Student: The target is a carboxymuconolactone decarboxylase-like domain-containing protein from Pseudonocardiaceae.

Target sequence: MADYDRGVELLQRLGGVARPAVLELFEGVGAADFGAEAVAFVYGGVYQRPDLSLRHRQLVTVAALSTLGYAQAQLDFHHTAARNLGCTEQELREAAGTAGEVGALDERSRLLVLVAASTARGGVGPELREHLLRLRDSGGERAAVEVILHTAVYAGFPAALNALAIAREVLRPGG

Starting binder sequence: SLSKEERFLKRSEEEVPKYFEPGKFEKALGKYLKKNNMTASQFLNRYQDQVESDDDYDLEILLRYVEENA

The two are predicted to dock like this:
Amino acid sequence: MADYDRGVELLQRLGGVARPAVLELFEGVGAADFGAEAVAFVYGGVYQRPDLSLRHRQLVTVAALSTLGYAQAQLDFHHTAARNLGCTEQELREAAGTAGEVGALDERSRLLVLVAASTARGGVGPELREHLLRLRDSGGERAAVEVILHTAVYAGFPAALNALAIAREVLRPGG
Amino acid sequence: SLSKEERFLKRSEEEVPKYFEPGKFEKALGKYLKKNNMTASQFLNRYQDQVESDDDYDLEILLRYVEENA
């Protein structure tokens, strides 16, 4: 349960509330044990990995959810969490892929956002490969992999596994 | 006048009171670096986004990770 307690603490921090609504939702459908496992895995596990900062995790979450297009409530939650972590509205509009919104994200953050969006969209292998190569060339290869792992939470393991196969080819430590 | 490595260790020790034992993190870091055949400079470069974050939660995550994987 250490992962659960740690996960609840982070979820409370991101939401600014003592009682996370997601746990009530799982309880309300008779799946409270699944809800506890989900919180432990996502916020007590995935979010506790060190290769990606909490700020970057919110930016890539906004990118993934905006790409999926069907999860407005979750997007609203993470938009608010990102603002509380110091992300600007301009950064979040760029991360969401808003037309004409450019130049707010630094190069590292822009590439991480593009990896998340490409992973969530699927079927854009050449585009994803390009972003991964630029991250590799700038020393960001560990963060790139972490973004793909992070995106599995939102886009599902199949999307993440396809992206990981590309990352294995592009980011291979052959040197 | 402190080097990047000295500043990281100093900040990490100030966050380490959670463990009650002075030097616990530095010992864990040494074991982690040896286990992973990694220099302190390589470690700081790899995790610079976490080390240089204004959010102490990122540092706490990194410190816990090192301890658990030492």
């Amino acid at each position: 349960m250490a992962d659960y307690d740690r996960g609840v603490e982070l979820l409370q921090r991101l939401g600014g509330v003592a009682r996370p609504a997601v746990l009530e939702l799982f309880e309300g459908v008779g799946a409270a044990d699944f809800g506890a496992e989900a919180v432990a895995f996502v916020y007590g596990g995935v979010y506790q990995r060190p290769d990606l900062s909490l700020r970057h995790r919110q930016l890539v979450t906004v990118a993934a959810l905006s790409t999926l297009g069907y999860a407005q409530a979750q997007l609203d939650f993470h938009h608010t969490a990102a603002r509380n972590l110091g992300c600007t509205e301009q950064e979040l509009r760029e991360a969401a892929g808003t037309a004409g919104e450019v130049g707010a994200l630094d190069e590292r953050s822009r590439l991480l956002v593009l990896v998340a969006a490409s992973t969530a969209r699927g079927g854009v292998g050449p585009e994803l490969r390009e972003h991964l190569l630029r991250l590799r060339d700038s020393g960001g290869e560990r963060a790139a992999v972490e973004v793909i792992l992070h995106t599995a939470v939102y886009a599902g393991f199949p999307a993440a596994l396809n992206a990981l196969a590309i990352a294995r080819e592009v980011l291979r430590p052959g040197g | 006048s402190l080097s990047k490595e000295e500043r990281f260790l100093k900040r990490s020790e100030e966050e380490v009171p959670k463990y009650f034992e002075p030097g616990k993190f530095e010992k864990a870091l040494g074991k982690y670096l040896k286990k992973n055949n990694m220099t302190a400079s390589q470690f700081l470069n790899r995790y610079q986004d976490q080390v240089e974050s204004d959010d102490d939660y990122d540092l706490e995550i990194l410190l816990r990770y090192v301890e658990e994987n030492a």

Tutor: All the structures and binding outcomes here are computed estimates, and none has been measured.

Student: With the mutations Q50E, D55N and Y65L, does the binder become less sticky toward the target?

Tutor: No, it is predicted to be about equally sticky, so the starting binder remains the parent sequence. In helix 3, E50 still touches target P50 but puts a negative charge beside target D51. Loop residue 55 loses its salt bridge to target R13, and L65 in helix 4 loses touch with target P50. Binder E60 now pairs with R13, which may compensate.

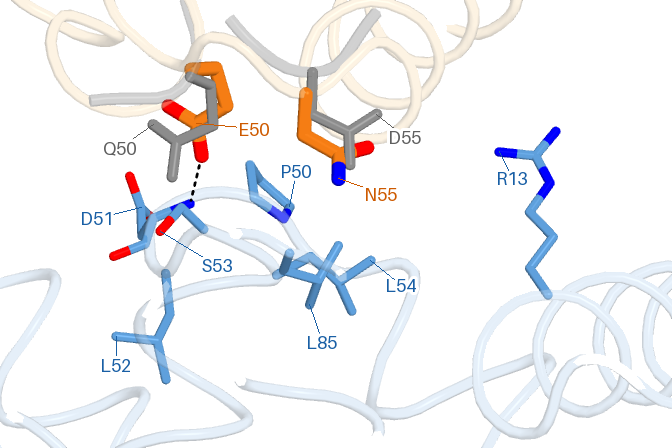
Q50E and D55N near target R13, P50 and D51, with old side chains gray, new ones orange and target residues blue. Throughout, dashed lines are the polar contacts of just the one model drawn; the discussion ignores those that don't recur across predictions.

Student: Rank Q50Y, Y65Q and E68G against the parent sequence: which binds more strongly?

Tutor: The parent sequence, by a wide predicted margin. The design has no reliable bound arrangement, so its contacts are unknown. It replaces side chains that rest on target P50 and pair with target R6, and glycine can weaken a helix, but no single cause stands out.

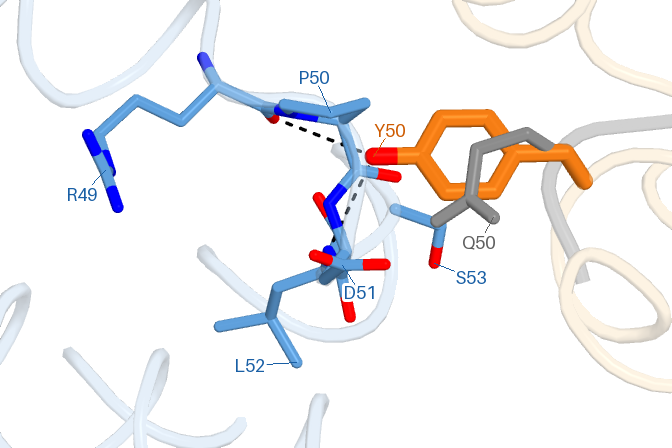
Q50Y beside the target loop from R49 to S53.

Student: Is the design with N45D and Q50T an upgrade or a downgrade?

Tutor: A predicted upgrade, and it becomes the parent sequence. T50 keeps the hydrogen bond to the backbone of target P50 and lies against P50 and S53 instead of P50 and D51. Binder L62 also reaches target P50, and binder D49 meets target H56. A shorter polar side chain may let the surfaces nest more closely, though D45 could contribute without touching the target.

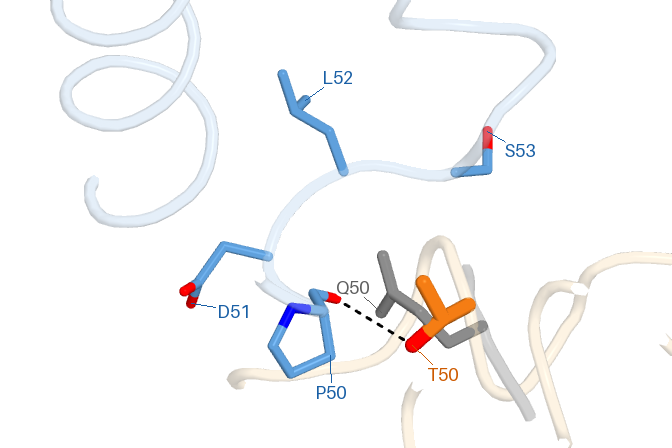
Q50T beside target P50, D51, L52 and S53.

Student: How does the design with R46L and Y65H fare?

Tutor: About equally in the prediction, so neither is kept. L46 in helix 3 gives up the salt bridge to target D51, but also removes a positive charge beside target R142, which it still touches. Those effects may cancel. H65, another ring, stays on target P50.

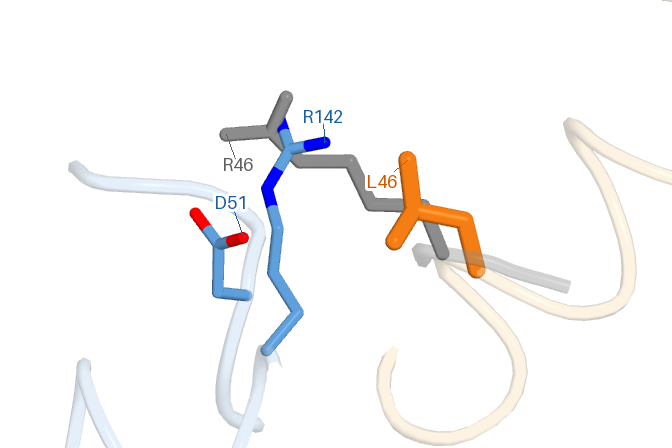
R46L with target D51 and R142.

Student: Should I expect D49V, D55T and D58S to boost binding?

Tutor: No, expect a steep decline. V49 still touches target H56 but cannot form the salt bridge to target R108. T55 trades its pairing with target R13 for contact with target L85. S58, in helix 4, keeps the hydrogen bond to the backbone of target L54 but no longer packs against that residue. Removing so much negative charge from a face that meets arginines plausibly hurts.

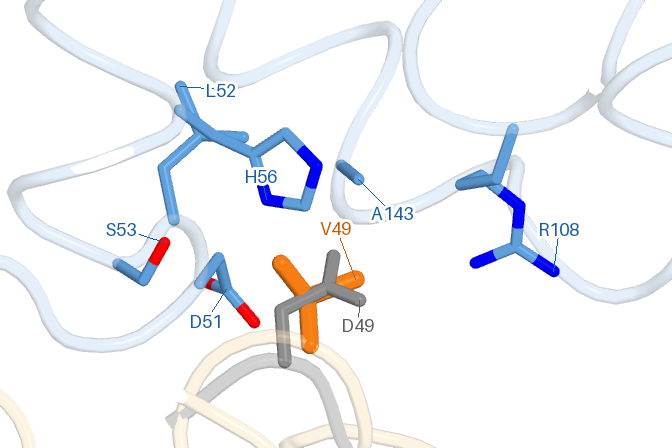
D49V with target S53, H56 and R108.

Student: With A40F, T50N and E68K, does the binder become less sticky?

Tutor: No, its predicted stickiness is about the same, and the parent sequence stays. Binder position 40 remains off the interface. N50, also small and polar, touches target P50 and moves its backbone hydrogen bond to target S53. K68 loses the salt bridge to target R6 and only grazes target D3, suggesting that bridge is dispensable.

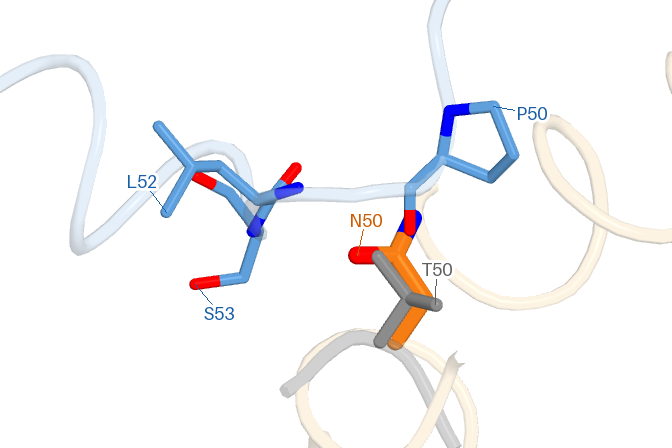
T50N with target P50, L52 and S53.

Student: Which binds more strongly, the design with R46A and Y65W or the parent sequence?

Tutor: Neither; they look equivalent in the model, so nothing carries forward. A46 loses both the attraction to target D51 and the close approach to positive R142. The larger ring of W65 covers target R49 as well as P50. Binder D49 leaves target R108 and hydrogen bonds to target S53, so it seems to have an alternative partner.

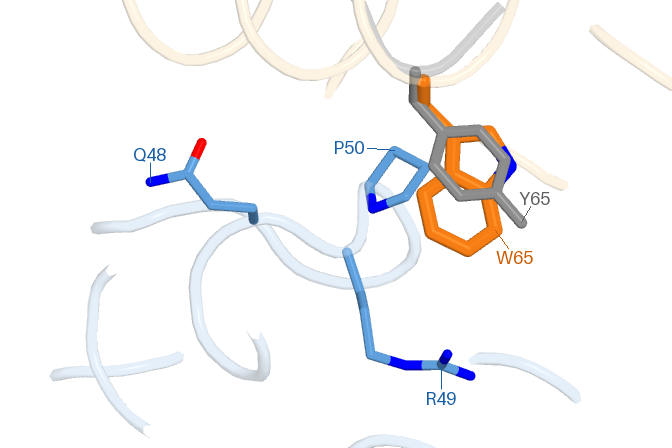
Y65W with target Q48, R49 and P50.

Student: Are R46Q and E68R an upgrade or a downgrade?

Tutor: A large predicted downgrade, with no dependable placement on the target. The mutations remove side chains that pair with target D51 and R6. Yet earlier designs lose those same salt bridges and hold up, so the old contacts do not explain this.

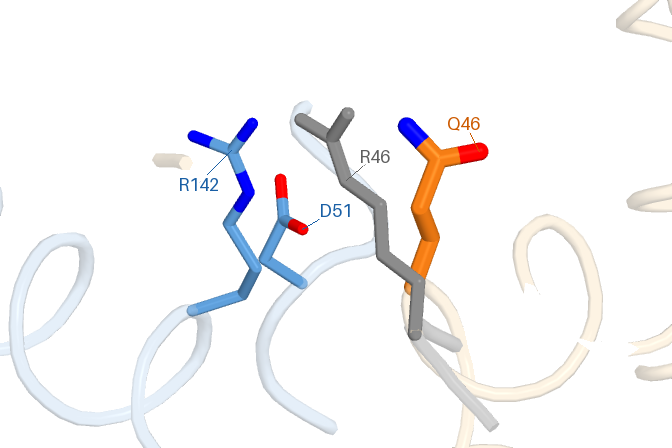
R46Q, laid onto the parent sequence's pose, with target D51 and R142.

Student: How does the design with A40L, S41E and D56P fare?

Tutor: It is predicted to fare better, and all three join the parent sequence. None of these positions steadily touches the target, before or after, so contacts offer no explanation. P56 sits at the start of helix 4, where proline is often comfortable, and 40 and 41 lie in helix 3. They might steady the binder's fold, but that is an inference.

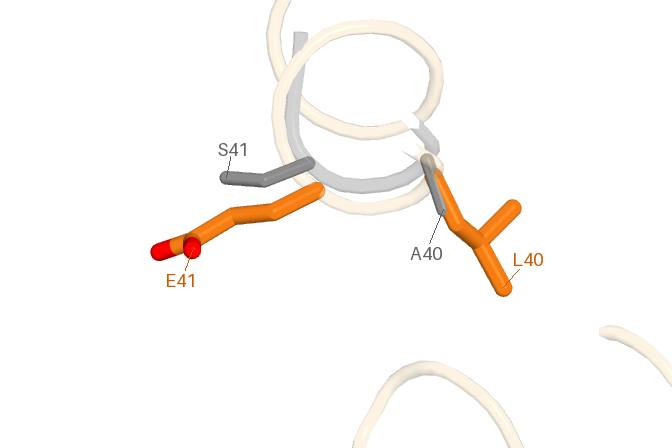
A40L and S41E, with no target residue close enough to be drawn.

Student: Should I expect Y47R and L62M to boost binding?

Tutor: No, expect a decline. R47 in helix 3 keeps the tyrosine's contacts with target P50 and D51 and gains a salt bridge to D51, but binder R46 loses its own. R47 also brings positive charge near target R142, while M62 in helix 4 only brushes target P50. Charge crowding and looser packing could both contribute.

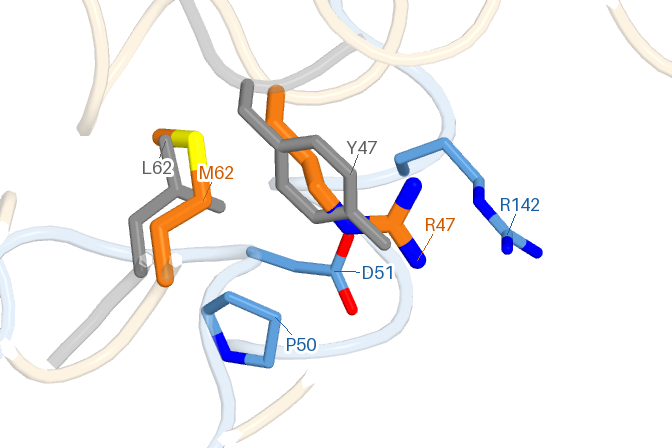
Y47R and L62M with target P50, D51 and R142.

Student: With K4R and E68R, does the binder become less sticky?

Tutor: No, it is modelled as about equally sticky, and neither is adopted. Binder position 4, in helix 1, is away from the target. Reversing the charge at 68 switches its salt bridge from target R6 to target D3, and binder E60 takes over R6. With both charges on offer, this target helix appears to accept either partner.

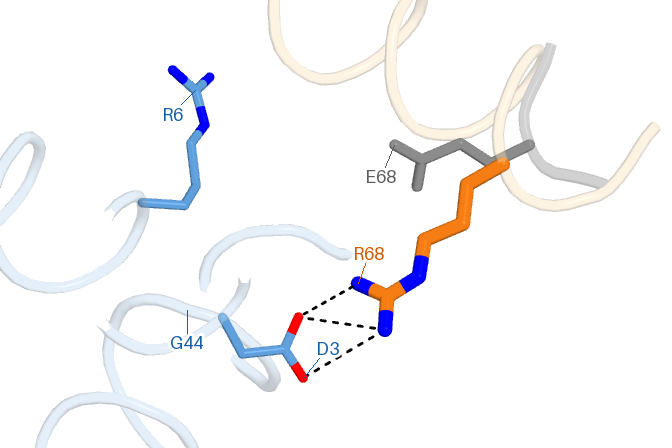
E68R with target D3, R6 and G44.

Student: Rank Y57E, R64D and Y65L against the parent sequence.

Tutor: The parent sequence is predicted to bind far more strongly. Binder Y57 lies against target L10, R13 and L54; E57 gains a salt bridge to R13 but loses L10. D64 hardly reaches target R6 and lacks the arginine's hydrogen bond to target Q48. L65 still meets target P50. Shrinking these helix 4 side chains together probably costs more packing than the charges repay.

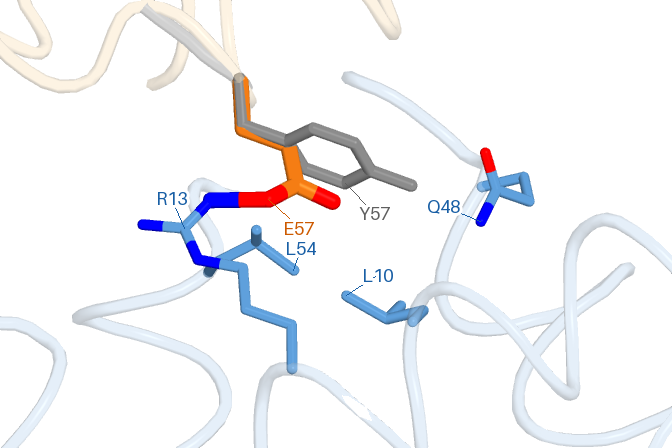
Y57E with target L10, R13, Q48 and L54.

Student: Are Y57R and E68L an upgrade or a downgrade?

Tutor: A predicted downgrade. R57 loses the ring's contacts with target L10 and L54 and sits against target R13, positive beside positive. L68 cannot form a salt bridge and scarcely touches target R6. Either change could be responsible.

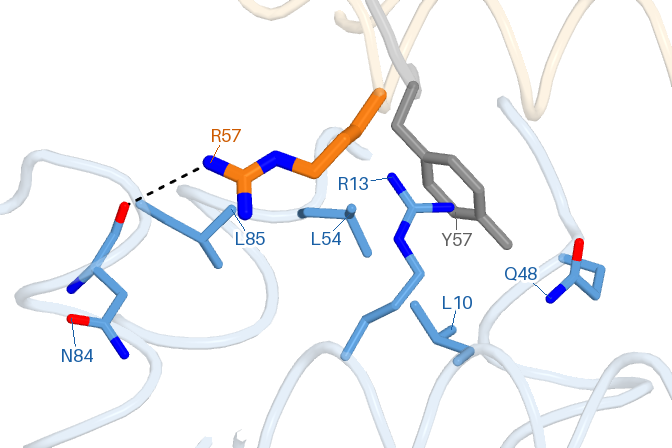
Y57R with target L10, R13, L54 and L85.

Student: How does the design with V16A and E68R fare?

Tutor: Better, by prediction, so it becomes the parent sequence. R68 again exchanges target R6 for D3, and binder Y65 now also rests on target R49. A16, in helix 1, has no steady contact with the target. Since E68R brings no predicted gain alongside K4R or R46Q, its salt bridge alone does not explain this; V16A may act indirectly through the fold.

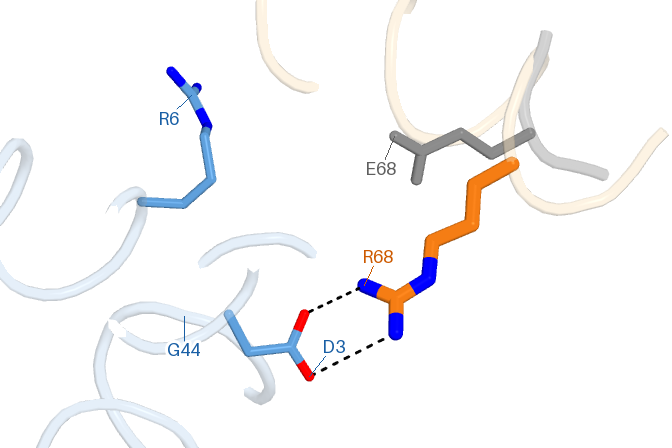
E68R beside target D3, R6 and G44.

Student: Should I expect Y47R, D49P and R64Q to boost binding?

Tutor: No, expect a severe decline, with no trustworthy bound structure. In the parent sequence, these positions meet target P50 and D51, H56 and R108, and R6, respectively. Proline inside helix 3 could distort it as well as removing the charge that pairs with R108, but the mutations cannot be judged separately.

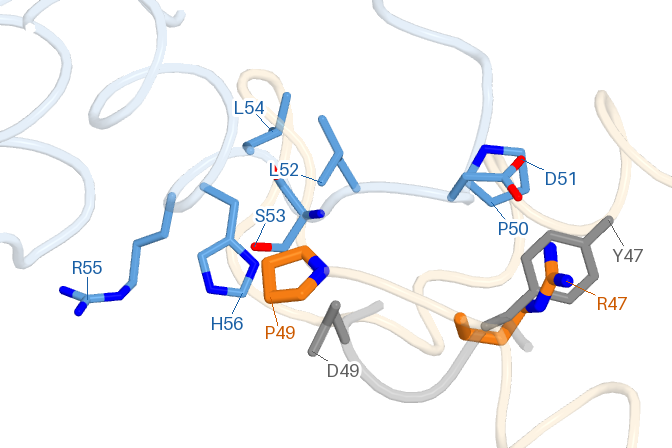
D49P and Y47R, laid onto the parent sequence's pose, beside target residues P50 to H56.

Student: With K4R, E41K and E52D, does the binder become less sticky?

Tutor: No, predicted binding is about unchanged, and the parent sequence stands. None of these binder positions holds a contact with the target before or after. Two swaps preserve charge, and the reversal at 41 presumably lies too far away to matter much.

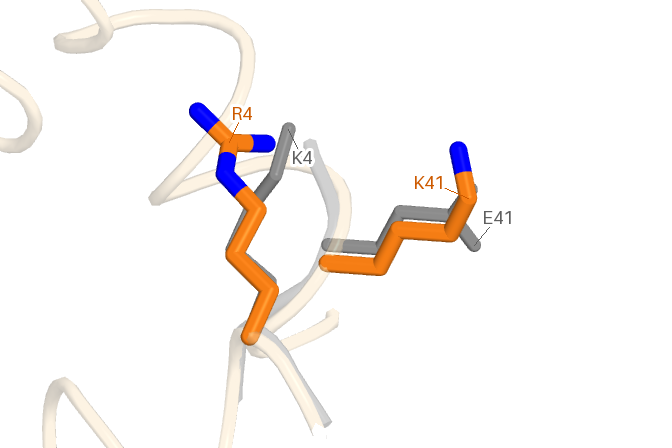
K4R and E41K, with no target residue near enough to be drawn.

Student: Which binds more strongly, the design with Y47I, Y57R and L62F or the parent sequence?

Tutor: They look equivalent in the prediction, so these are not kept. I47 preserves contact with target P50 and D51 without adding charge, while F62 only skims P50. This time R57 lies on target L85 instead of against R13, which may be why it is tolerated here.

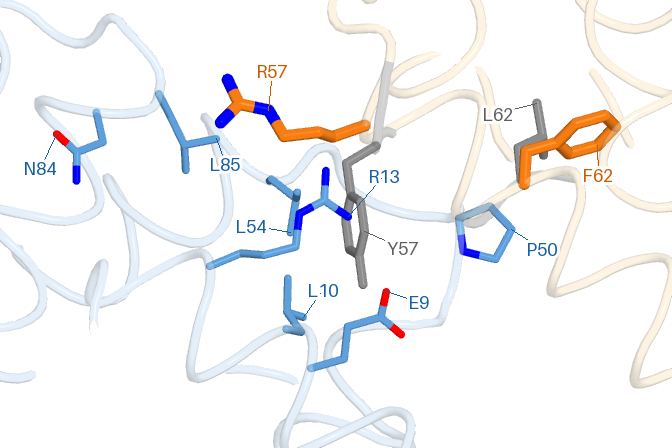
Y57R and L62F with target L10, R13, P50, L54 and L85.

Student: Which design is best overall?

Tutor: The one carrying V16A, A40L, S41E, N45D, Q50T, D56P and E68R. It has a confidently modelled interface and is predicted to bind far better than the starting binder.

Final sequence: SLSKEERFLKRSEEEAPKYFEPGKFEKALGKYLKKNNMTLEQFLDRYQDTVESDDPYDLEILLRYVERNA

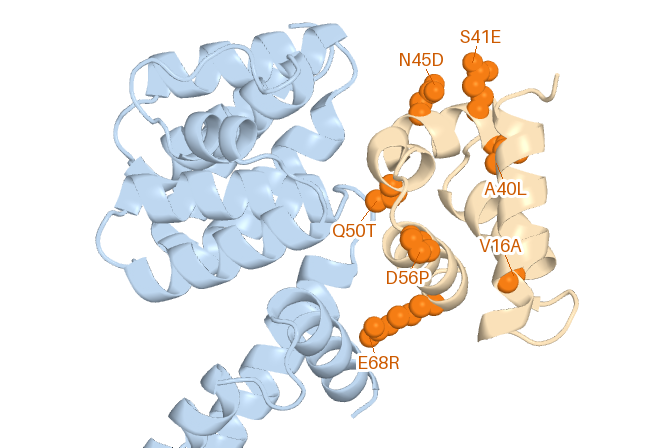
The final complex, with the target pale blue, the binder pale orange and side chains that differ from the start as orange spheres.

Student: What does this target want from a binder?

Tutor: The predictions favor close packing around the target loop at P50 to L54. Binder Y47, T50, I61, L62 and Y65 surround P50. Position 50 suits a small polar residue that can hydrogen bond to the loop's backbone, 47 accepts tyrosine or isoleucine, and 65 tolerates several rings. Tyrosine at 57 covers target L10, R13 and L54, though it is not indispensable.

They also favor keeping the binder's aspartates: D49 toward target R108 or S53, D55 toward R13, and D58 against S53 and L54. Nearby, binder E60 and R64 meet target R6, and R68 pairs with target D3. Positions 46 and 68 accept varied side chains, depending on the accompanying mutations.

The things to avoid, all seen only in combinations, are removing those aspartates together, shrinking 57, 64 and 65 together, arginine at 47 and proline at 49. A new salt bridge is no guarantee of better predicted binding, and positions that never touch the target are worth exploring too.